# Minibinder mutations against ADP-ribosylation factor

The target is a eukaryotic ADP-ribosylation factor (Arf), a small GTPase that helps control membrane traffic in cells. The binder is a 63-residue minibinder. Every structure and every binding effect described here is computed; nothing has been measured at the bench.

Target sequence: MGLSFGKLFSKLFAKKEMRILMVGLDAAGKTTILYKLKLGEIVTTIPTIGFNVETVEYKNISFTVWDVGGQDKIRPLWRHYFQNTQGLISVVDSNDRDRVVEARDELHRMLNEDELRDAVLLVFANKQDLPNAMNAAEITDKLGLHSLRQRHWYIQSTCATSGEGLYEGLDWLSNNIANKV

Starting binder sequence: MIEDVRRILQREAREHPEKLRLYRRTFRLARRLDRLKNATGSPRKRRRYIPMIMKAVYEAVTQ

Co-folded model of the target and the binder:
Amino acid sequence: MGLSFGKLFSKLFAKKEMRILMVGLDAAGKTTILYKLKLGEIVTTIPTIGFNVETVEYKNISFTVWDVGGQDKIRPLWRHYFQNTQGLISVVDSNDRDRVVEARDELHRMLNEDELRDAVLLVFANKQDLPNAMNAAEITDKLGLHSLRQRHWYIQSTCATSGEGLYEGLDWLSNNIANKV
Amino acid sequence: MIEDVRRILQREAREHPEKLRLYRRTFRLARRLDRLKNATGSPRKRRRYIPMIMKAVYEAVTQ
């Protein structure tokens, strides 16, 4: 139980500075996951509807929740923040069938960003504790993950509030970032 | 970065000339933050400045 999430990433500490970026629609559970990692002080922007960026710095790694709504007007600025991103975590509300297509579209837009082309993709199928949640296989299909080309990806069922699934998913992510050149 | 900010705010000023004062003020703030970002030797501080610039521009273009 007493998980040291910091130790999961120890294979990455000899590498250069990097970012692990966490994305997903609002209310999917991104902030809950960031707080569960217990890696240090979370620095956030002053809250503004549609723009929230929360970061914890741990060793050479910047863990960032990116909650910037679909404001295409400032999208040209995103590349300046995404430099050195080696991991992308997409958090999906598995119980929100009404927005799963929106989640798919936003994920694929992120994957098309030049600065994210080399990032390993971890999908957290979150909120699996809810009785009618889509299972990981259904999420895989609805997000079109099998259609991804030249992208290492993995999907992990999670319950962010309890912490279930987080260790397994993040262990996969760390190992797959470490195995890259 | 500051050139991308300039282009965004110039486009907004053409579409909403009544907000020109806001966009000029926003650009001055963004330029000051960008200079601080470029002057720091701290990766941690550099990473903090970029969201600040982005937030200032976001607020200006969504008002």

## The site and the starting design

The site on the target mixes greasy and charged surface. Phe51, Val53 and Trp66 lie on strands, and Pro76, Leu77, Trp78, His80 and Tyr81 on a helix. Around them sit charged residues: Glu17, Arg19, Glu57, Lys73 and Arg79.

The binder meets this surface with helix 1 and helix 3. In the starting model, helix 1 places Val5 and Ile8 against the target's Leu77, with Asp4 and Glu12 reaching Arg79 and Lys73. Helix 3 supplies Ile50, Pro51, Met54 and Tyr58 for the greasy surface, and Arg47 for Glu17 and Glu57.

Each round mutates the parent sequence, the best design so far. Mutations are carried forward only when the model ranks the result above that parent.

## Round 1: Val5Met/Ile8Gln/Lys55Asp

Val5Met/Ile8Gln/Lys55Asp makes the binder far less likely to bind, by the model. In the parent sequence, Val5 and Ile8 on helix 1 rest on the target's Leu77, and Ile8 also touches Pro76. Lys55 on helix 3 hydrogen-bonds to Thr48 and to the backbone of Ile46. The variant's placement is too uncertain to read new contacts. Putting polar glutamine in a greasy spot may contribute, but the three effects cannot be separated.

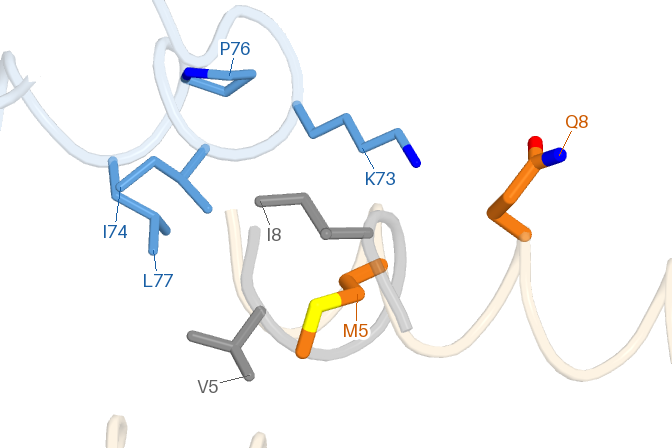
Ile8Gln and Val5Met, laid onto the earlier design's pose, with old side chains gray, new ones orange and target residues, including Pro76 and Leu77, blue. These views use one predicted model apiece and draw its polar contacts as dashes; the description keeps to bonds found in a majority of the models.

## Round 2: Arg44Ser

Arg44Ser is predicted to be neutral. Arg44, on helix 3, lies against the target's Glu57; the shorter serine hardly reaches it. Neighbouring Pro43 picks up a contact with the target's Glu17. The original arginine contact is probably worth little here, since the model loses it without a penalty.

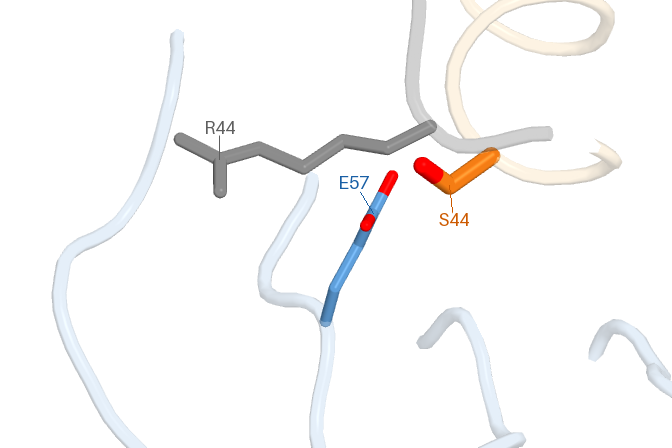
Arg44Ser beside the target's Glu57.

## Round 3: Met54Ile

Met54Ile leaves the predicted affinity about where it was. Met54 sits mid-helix 3 among the target's Phe51, Trp66, Leu77 and Trp78. Isoleucine keeps all of these except Trp66, while Ile8 of the binder lets go of Pro76. Both side chains are greasy, which plausibly explains why the swap is tolerated.

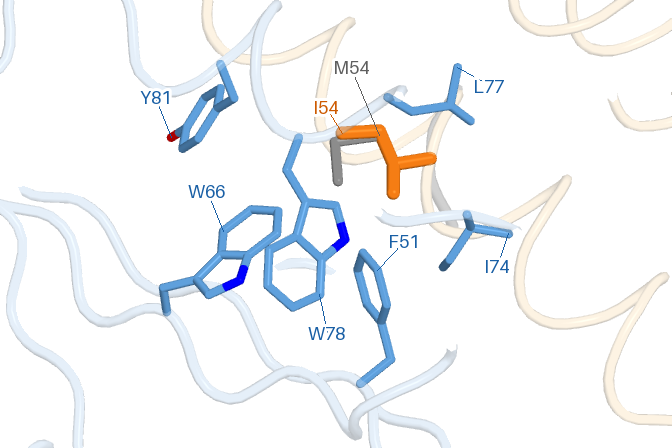
Met54Ile among target residues including Phe51, Trp66, Leu77 and Trp78.

## Round 4: Glu12Lys/Arg48Asp/Tyr58Ile

With Glu12Lys/Arg48Asp/Tyr58Ile, the modelled interaction gets much weaker. Glu12, on helix 1, forms a salt bridge with the target's Lys73; lysine puts two positive charges near each other instead. On helix 3, Arg48 gives up its contact with the target's Val43, and isoleucine at 58 keeps Phe51, Gln71 and Ile74 but loses Thr48 and Gly50. The charge clash is a likely contributor, though the round does not isolate it.

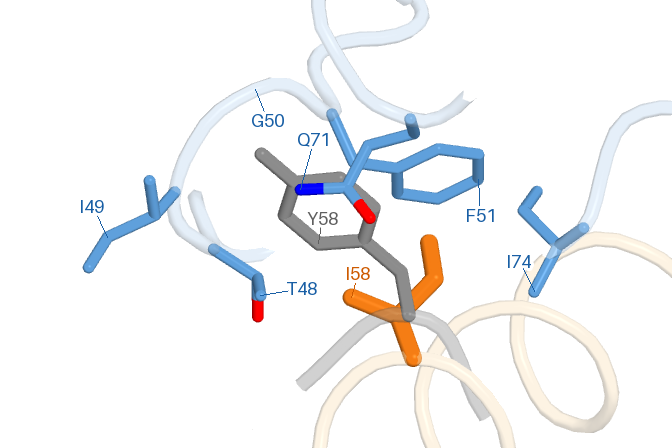
Tyr58Ile near target residues including Thr48, Phe51, Gln71 and Ile74.

## Round 5: Asp4Val/Arg44Gln/Ile50Leu

Asp4Val/Arg44Gln/Ile50Leu is predicted to be strongly deleterious. Asp4, near the start of helix 1, has a salt bridge with the target's Arg79 and a hydrogen bond to His80. Valine trades both for packing on Pro76 and Leu77. Gln44 still touches the target's Glu57, and Leu50 still covers His80 and Tyr81. The lost charge pairing is therefore the clearest change, but the combination leaves its share unproven.

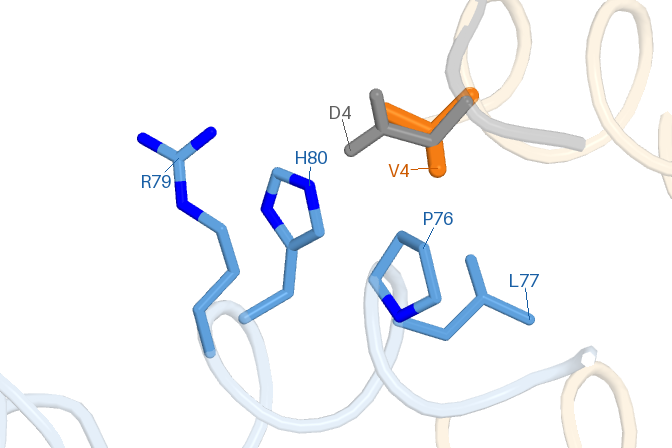
Asp4Val near the target's Pro76, Leu77, Arg79 and His80.

## Round 6: Arg11Tyr/Pro51Ser/Val57Ala

Arg11Tyr/Pro51Ser/Val57Ala brings no real change in predicted affinity. Residue 11 has no steady target contact before or after. On helix 3, Pro51 packs on the target's Val53 and Tyr81, and Val57 on Leu77; their smaller replacements make only faint contacts. Met54 gains Tyr81, which might offset some of the loss.

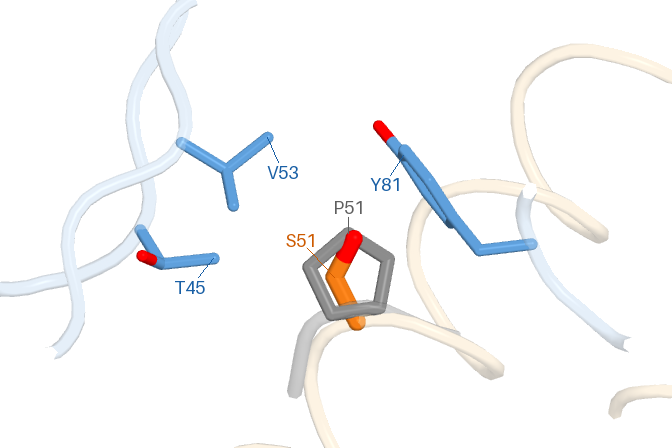
Pro51Ser near the target's Thr45, Val53 and Tyr81.

## Round 7: Tyr58Ala

Tyr58Ala, tested alone, is predicted to be neutral. Tyr58 lies on helix 3 over the target's Thr48, Gly50, Phe51, Gln71 and Ile74, with a hydrogen bond to the backbone of Ile49. Alanine keeps only Gln71 and Ile74, although Met54 now reaches Ile74 too. So large a loss of contact at no predicted cost suggests that the tyrosine contributes little overall.

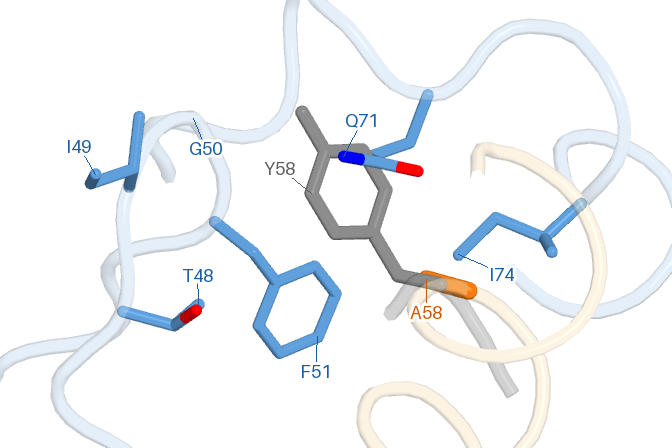
Tyr58Ala near target residues including Thr48, Ile49, Phe51, Gln71 and Ile74.

## Round 8: Ile8Lys

Ile8Lys makes the binder far less likely to bind, by the model. Ile8 packs on the target's Pro76 and Leu77 from helix 1. The model finds no dependable placement for the lysine variant, so its contacts stay unknown. A charged side chain is a poor match for this greasy patch, the likeliest reason for the drop.

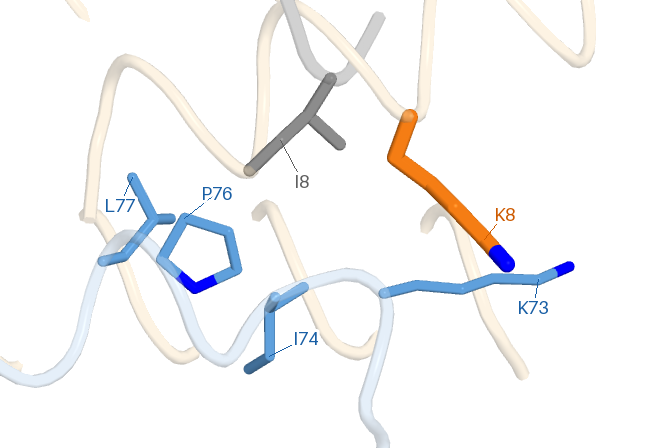
Ile8Lys, laid onto the earlier design's pose, near target residues including Pro76 and Leu77.

## Round 9: Glu12Pro/Arg47Ser/Arg48Lys

For Glu12Pro/Arg47Ser/Arg48Lys, predicted affinity decreases sharply. Proline at 12 cannot pair with the target's Lys73. Arg47, on helix 3, bridges the target's Glu17 and Glu57; serine offers only a hydrogen bond to Arg19. Lys48 loses Val43, and Val5 comes away from Leu77. Losing salt bridges on both helices may account for much of this, but the mutations were not tested apart.

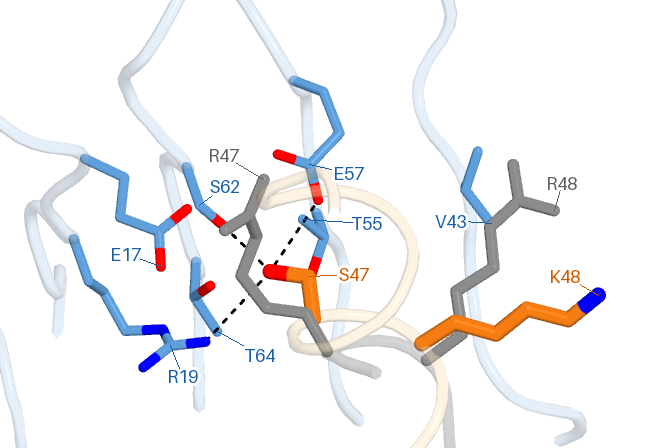
Arg47Ser and Arg48Lys near target residues including Glu17, Arg19, Val43 and Glu57.

## Round 10: Glu12Ser/Arg44Tyr/Met54Tyr

The modelled interaction becomes much weaker with Glu12Ser/Arg44Tyr/Met54Tyr. Yet Tyr54 touches more of the target than methionine did, adding Ile74, Tyr81 and a hydrogen bond to Trp78, and Tyr44 still packs on Glu57. Ser12, by contrast, no longer reaches Lys73. That lost charge pair is one candidate cause; the contacts do not settle the matter.

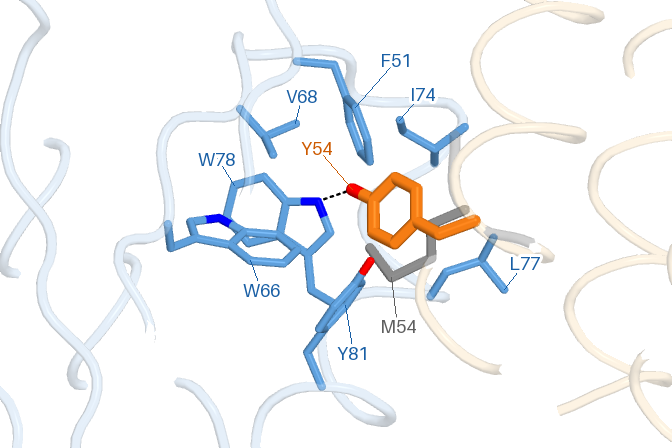
Met54Tyr among target residues including Phe51, Trp66, Leu77, Trp78 and Tyr81.

## Round 11: Arg11Trp

Arg11Trp is predicted to be neutral. This helix 1 position has no steady target contact with either side chain, so even a change from charged to large and aromatic leaves the interface essentially alone.

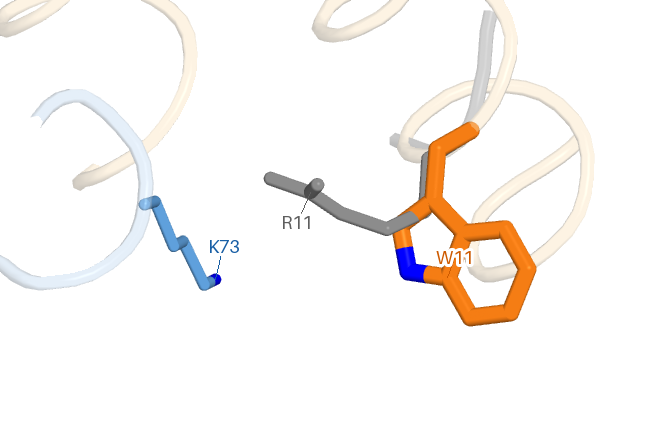
Arg11Trp, with the target's Lys73 drawn.

## Round 12: Arg47Gly

Arg47Gly makes the binder less likely to bind, by the model. Glycine has no side chain to replace the salt bridges from Arg47 to the target's Glu17 and Glu57, and it only grazes Arg19 and Tyr81. Glu12 also loses its packing on Lys73, while the backbone of Val61 gains a hydrogen bond to that residue. With a single mutation, the missing positive charge is a reasonable explanation.

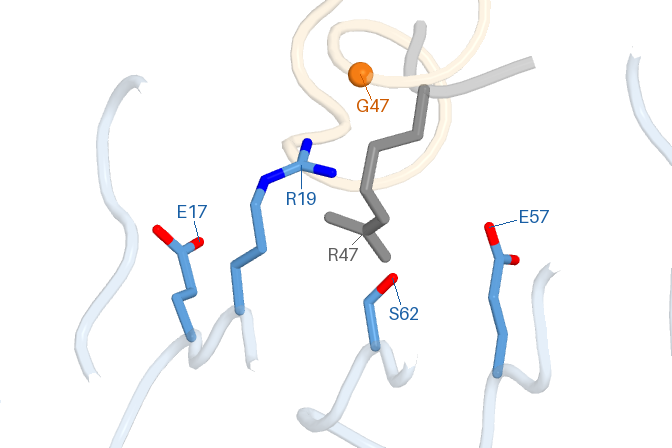
Arg47Gly near the target's Glu17, Arg19, Glu57 and Ser62.

## Round 13: Glu59Ala

Glu59Ala has about the same predicted affinity as the parent sequence. Glu59, late in helix 3, hydrogen-bonds to the target's Thr48, and alanine makes no steady contact. Thr62 of the binder also drops its contact with Gln71. This polar contact at the edge appears dispensable in the model.

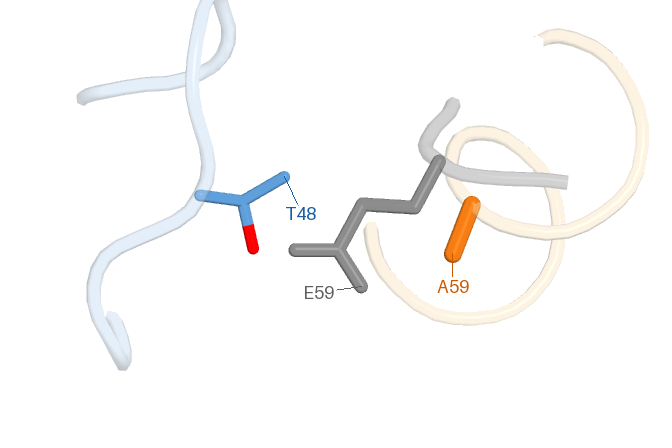
Glu59Ala near the target's Thr48.

## Round 14: Asp4Phe/Arg47Lys/Tyr58Arg

Asp4Phe/Arg47Lys/Tyr58Arg is predicted to be highly deleterious. The parent sequence has Asp4 paired with the target's Arg79, Arg47 with Glu17 and Glu57, and Tyr58 over Phe51 and Ile74. No trustworthy arrangement emerges for the variant. Phenylalanine cannot replace the charge of Asp4, which may matter, but no single mutation can be blamed.

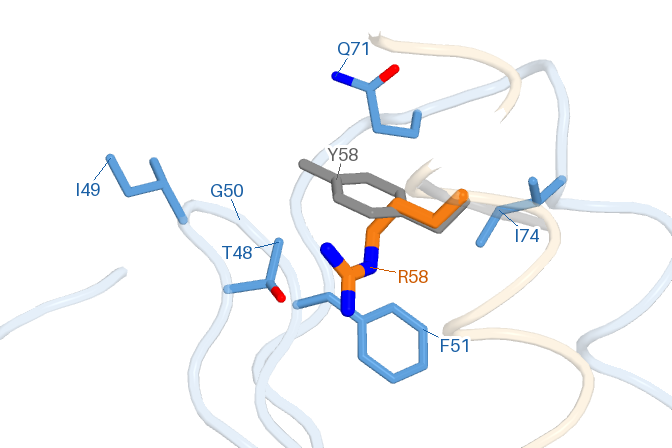
Tyr58Arg, laid onto the earlier design's pose, near target residues including Thr48, Phe51, Gln71 and Ile74.

## Round 15: Pro51Leu

With Pro51Leu, predicted affinity increases, and the mutation joins the parent sequence. Leu51 packs on the same target residues as proline did, Val53 and Tyr81. Around it, Arg44 gains a salt bridge with Glu57, and Arg47 packs on Arg19 and Tyr81. Leucine's larger greasy side chain suits this surface, though the shifts in the neighbouring arginines may help as well.

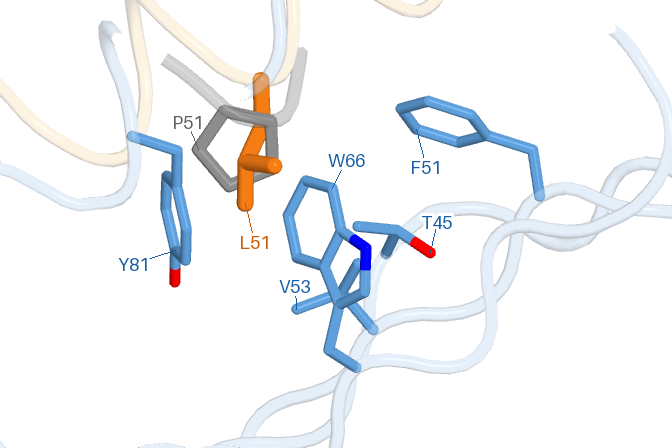
Pro51Leu near target residues including Val53, Trp66 and Tyr81.

## Round 16: Ile50Glu

Ile50Glu, made on the Leu51 parent, is predicted to be strongly deleterious. Ile50 packs on the target's His80 and Tyr81 from helix 3; glutamate barely meets either. Arg47 also loses its salt bridge with Glu17 and its packing on Tyr81. Swapping a greasy side chain for a charged one probably costs the design here.

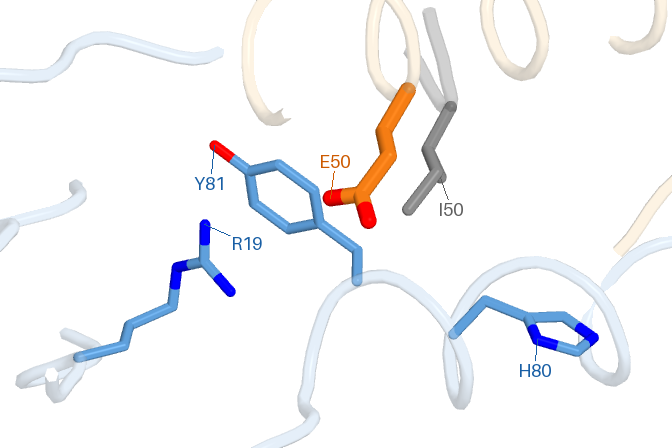
Ile50Glu near the target's Arg19, His80 and Tyr81.

## Round 17: Arg11Lys/Leu36Lys/Tyr58Ala

Arg11Lys/Leu36Lys/Tyr58Ala is predicted to be beneficial, and all three mutations enter the parent sequence. Residues 11 and 36, on helices 1 and 2, have no steady target contact before or after. Ala58 again keeps Gln71 and Ile74 while giving up the rest. Leu51 gains packing on the target's Trp66, but Arg47 loses its salt bridge with Glu57. These contacts do not explain the gain clearly, and it cannot be assigned to one mutation.

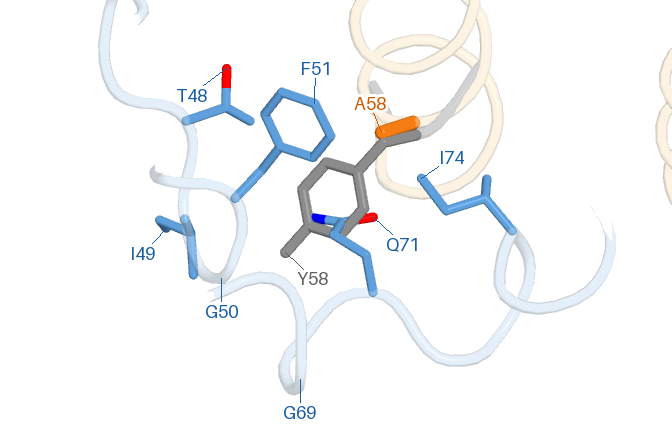
Tyr58Ala near target residues including Thr48, Phe51, Gln71 and Ile74.

## Round 18: Glu12Asp/Leu51Met/Lys55Ala

Glu12Asp/Leu51Met/Lys55Ala lowers the predicted affinity. Asp12 keeps the salt bridge with the target's Lys73 but not the packing. Met51 swaps Trp66 for Thr45 and Phe51, and Ala55 loses both Ile46 and the hydrogen bond to Thr48. Alanine is too short to replace lysine's reach, a plausible part of the loss, but the round does not separate the three.

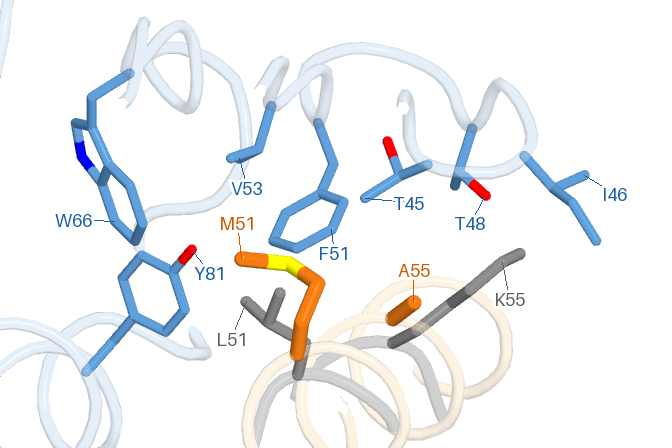
Leu51Met and Lys55Ala near target residues including Ile46, Thr48, Phe51, Trp66 and Tyr81.

## The final design

The best design is the parent sequence from round 17. It carries Pro51Leu, Arg11Lys, Leu36Lys and Tyr58Ala, and the model expects it to bind far better than the starting design.

Final binder sequence: MIEDVRRILQKEAREHPEKLRLYRRTFRLARRLDRKKNATGSPRKRRRYILMIMKAVAEAVTQ

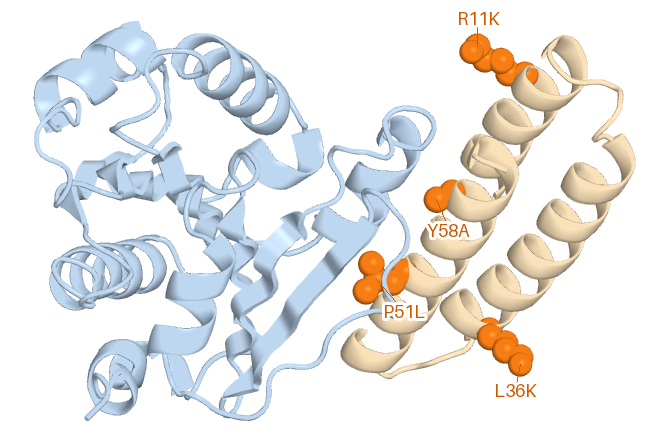
The whole final complex, target pale blue and binder pale orange, with side chains that differ from the start as orange spheres.

## What this target wants from a binder

The predictions favor a greasy core flanked by matched charges. Positions 8 and 50 need greasy side chains against the target's Pro76, Leu77, His80 and Tyr81: a charge at either, tested alone, is heavily penalized. Position 51 favors leucine over proline. Position 54 accepts methionine or isoleucine; tyrosine there appears only in a poor combination.

Among the charged positions, Arg47 has the best support, since glycine alone weakens the predicted binding. An acid at 4 facing Arg79, and glutamate at 12 facing Lys73, are also favored. Every replacement at these two positions comes in a combination that does worse, so their individual worth remains uncertain. The same doubt applies to Lys55.

Not every contact earns its place. Arg44, Tyr58 and Glu59 can each be trimmed alone with little predicted cost, and position 11, away from the interface, tolerates varied side chains. The predictions advise against placing charge in the greasy patch, putting positive charge opposite Lys73, or judging a mutation only by how many contacts it makes.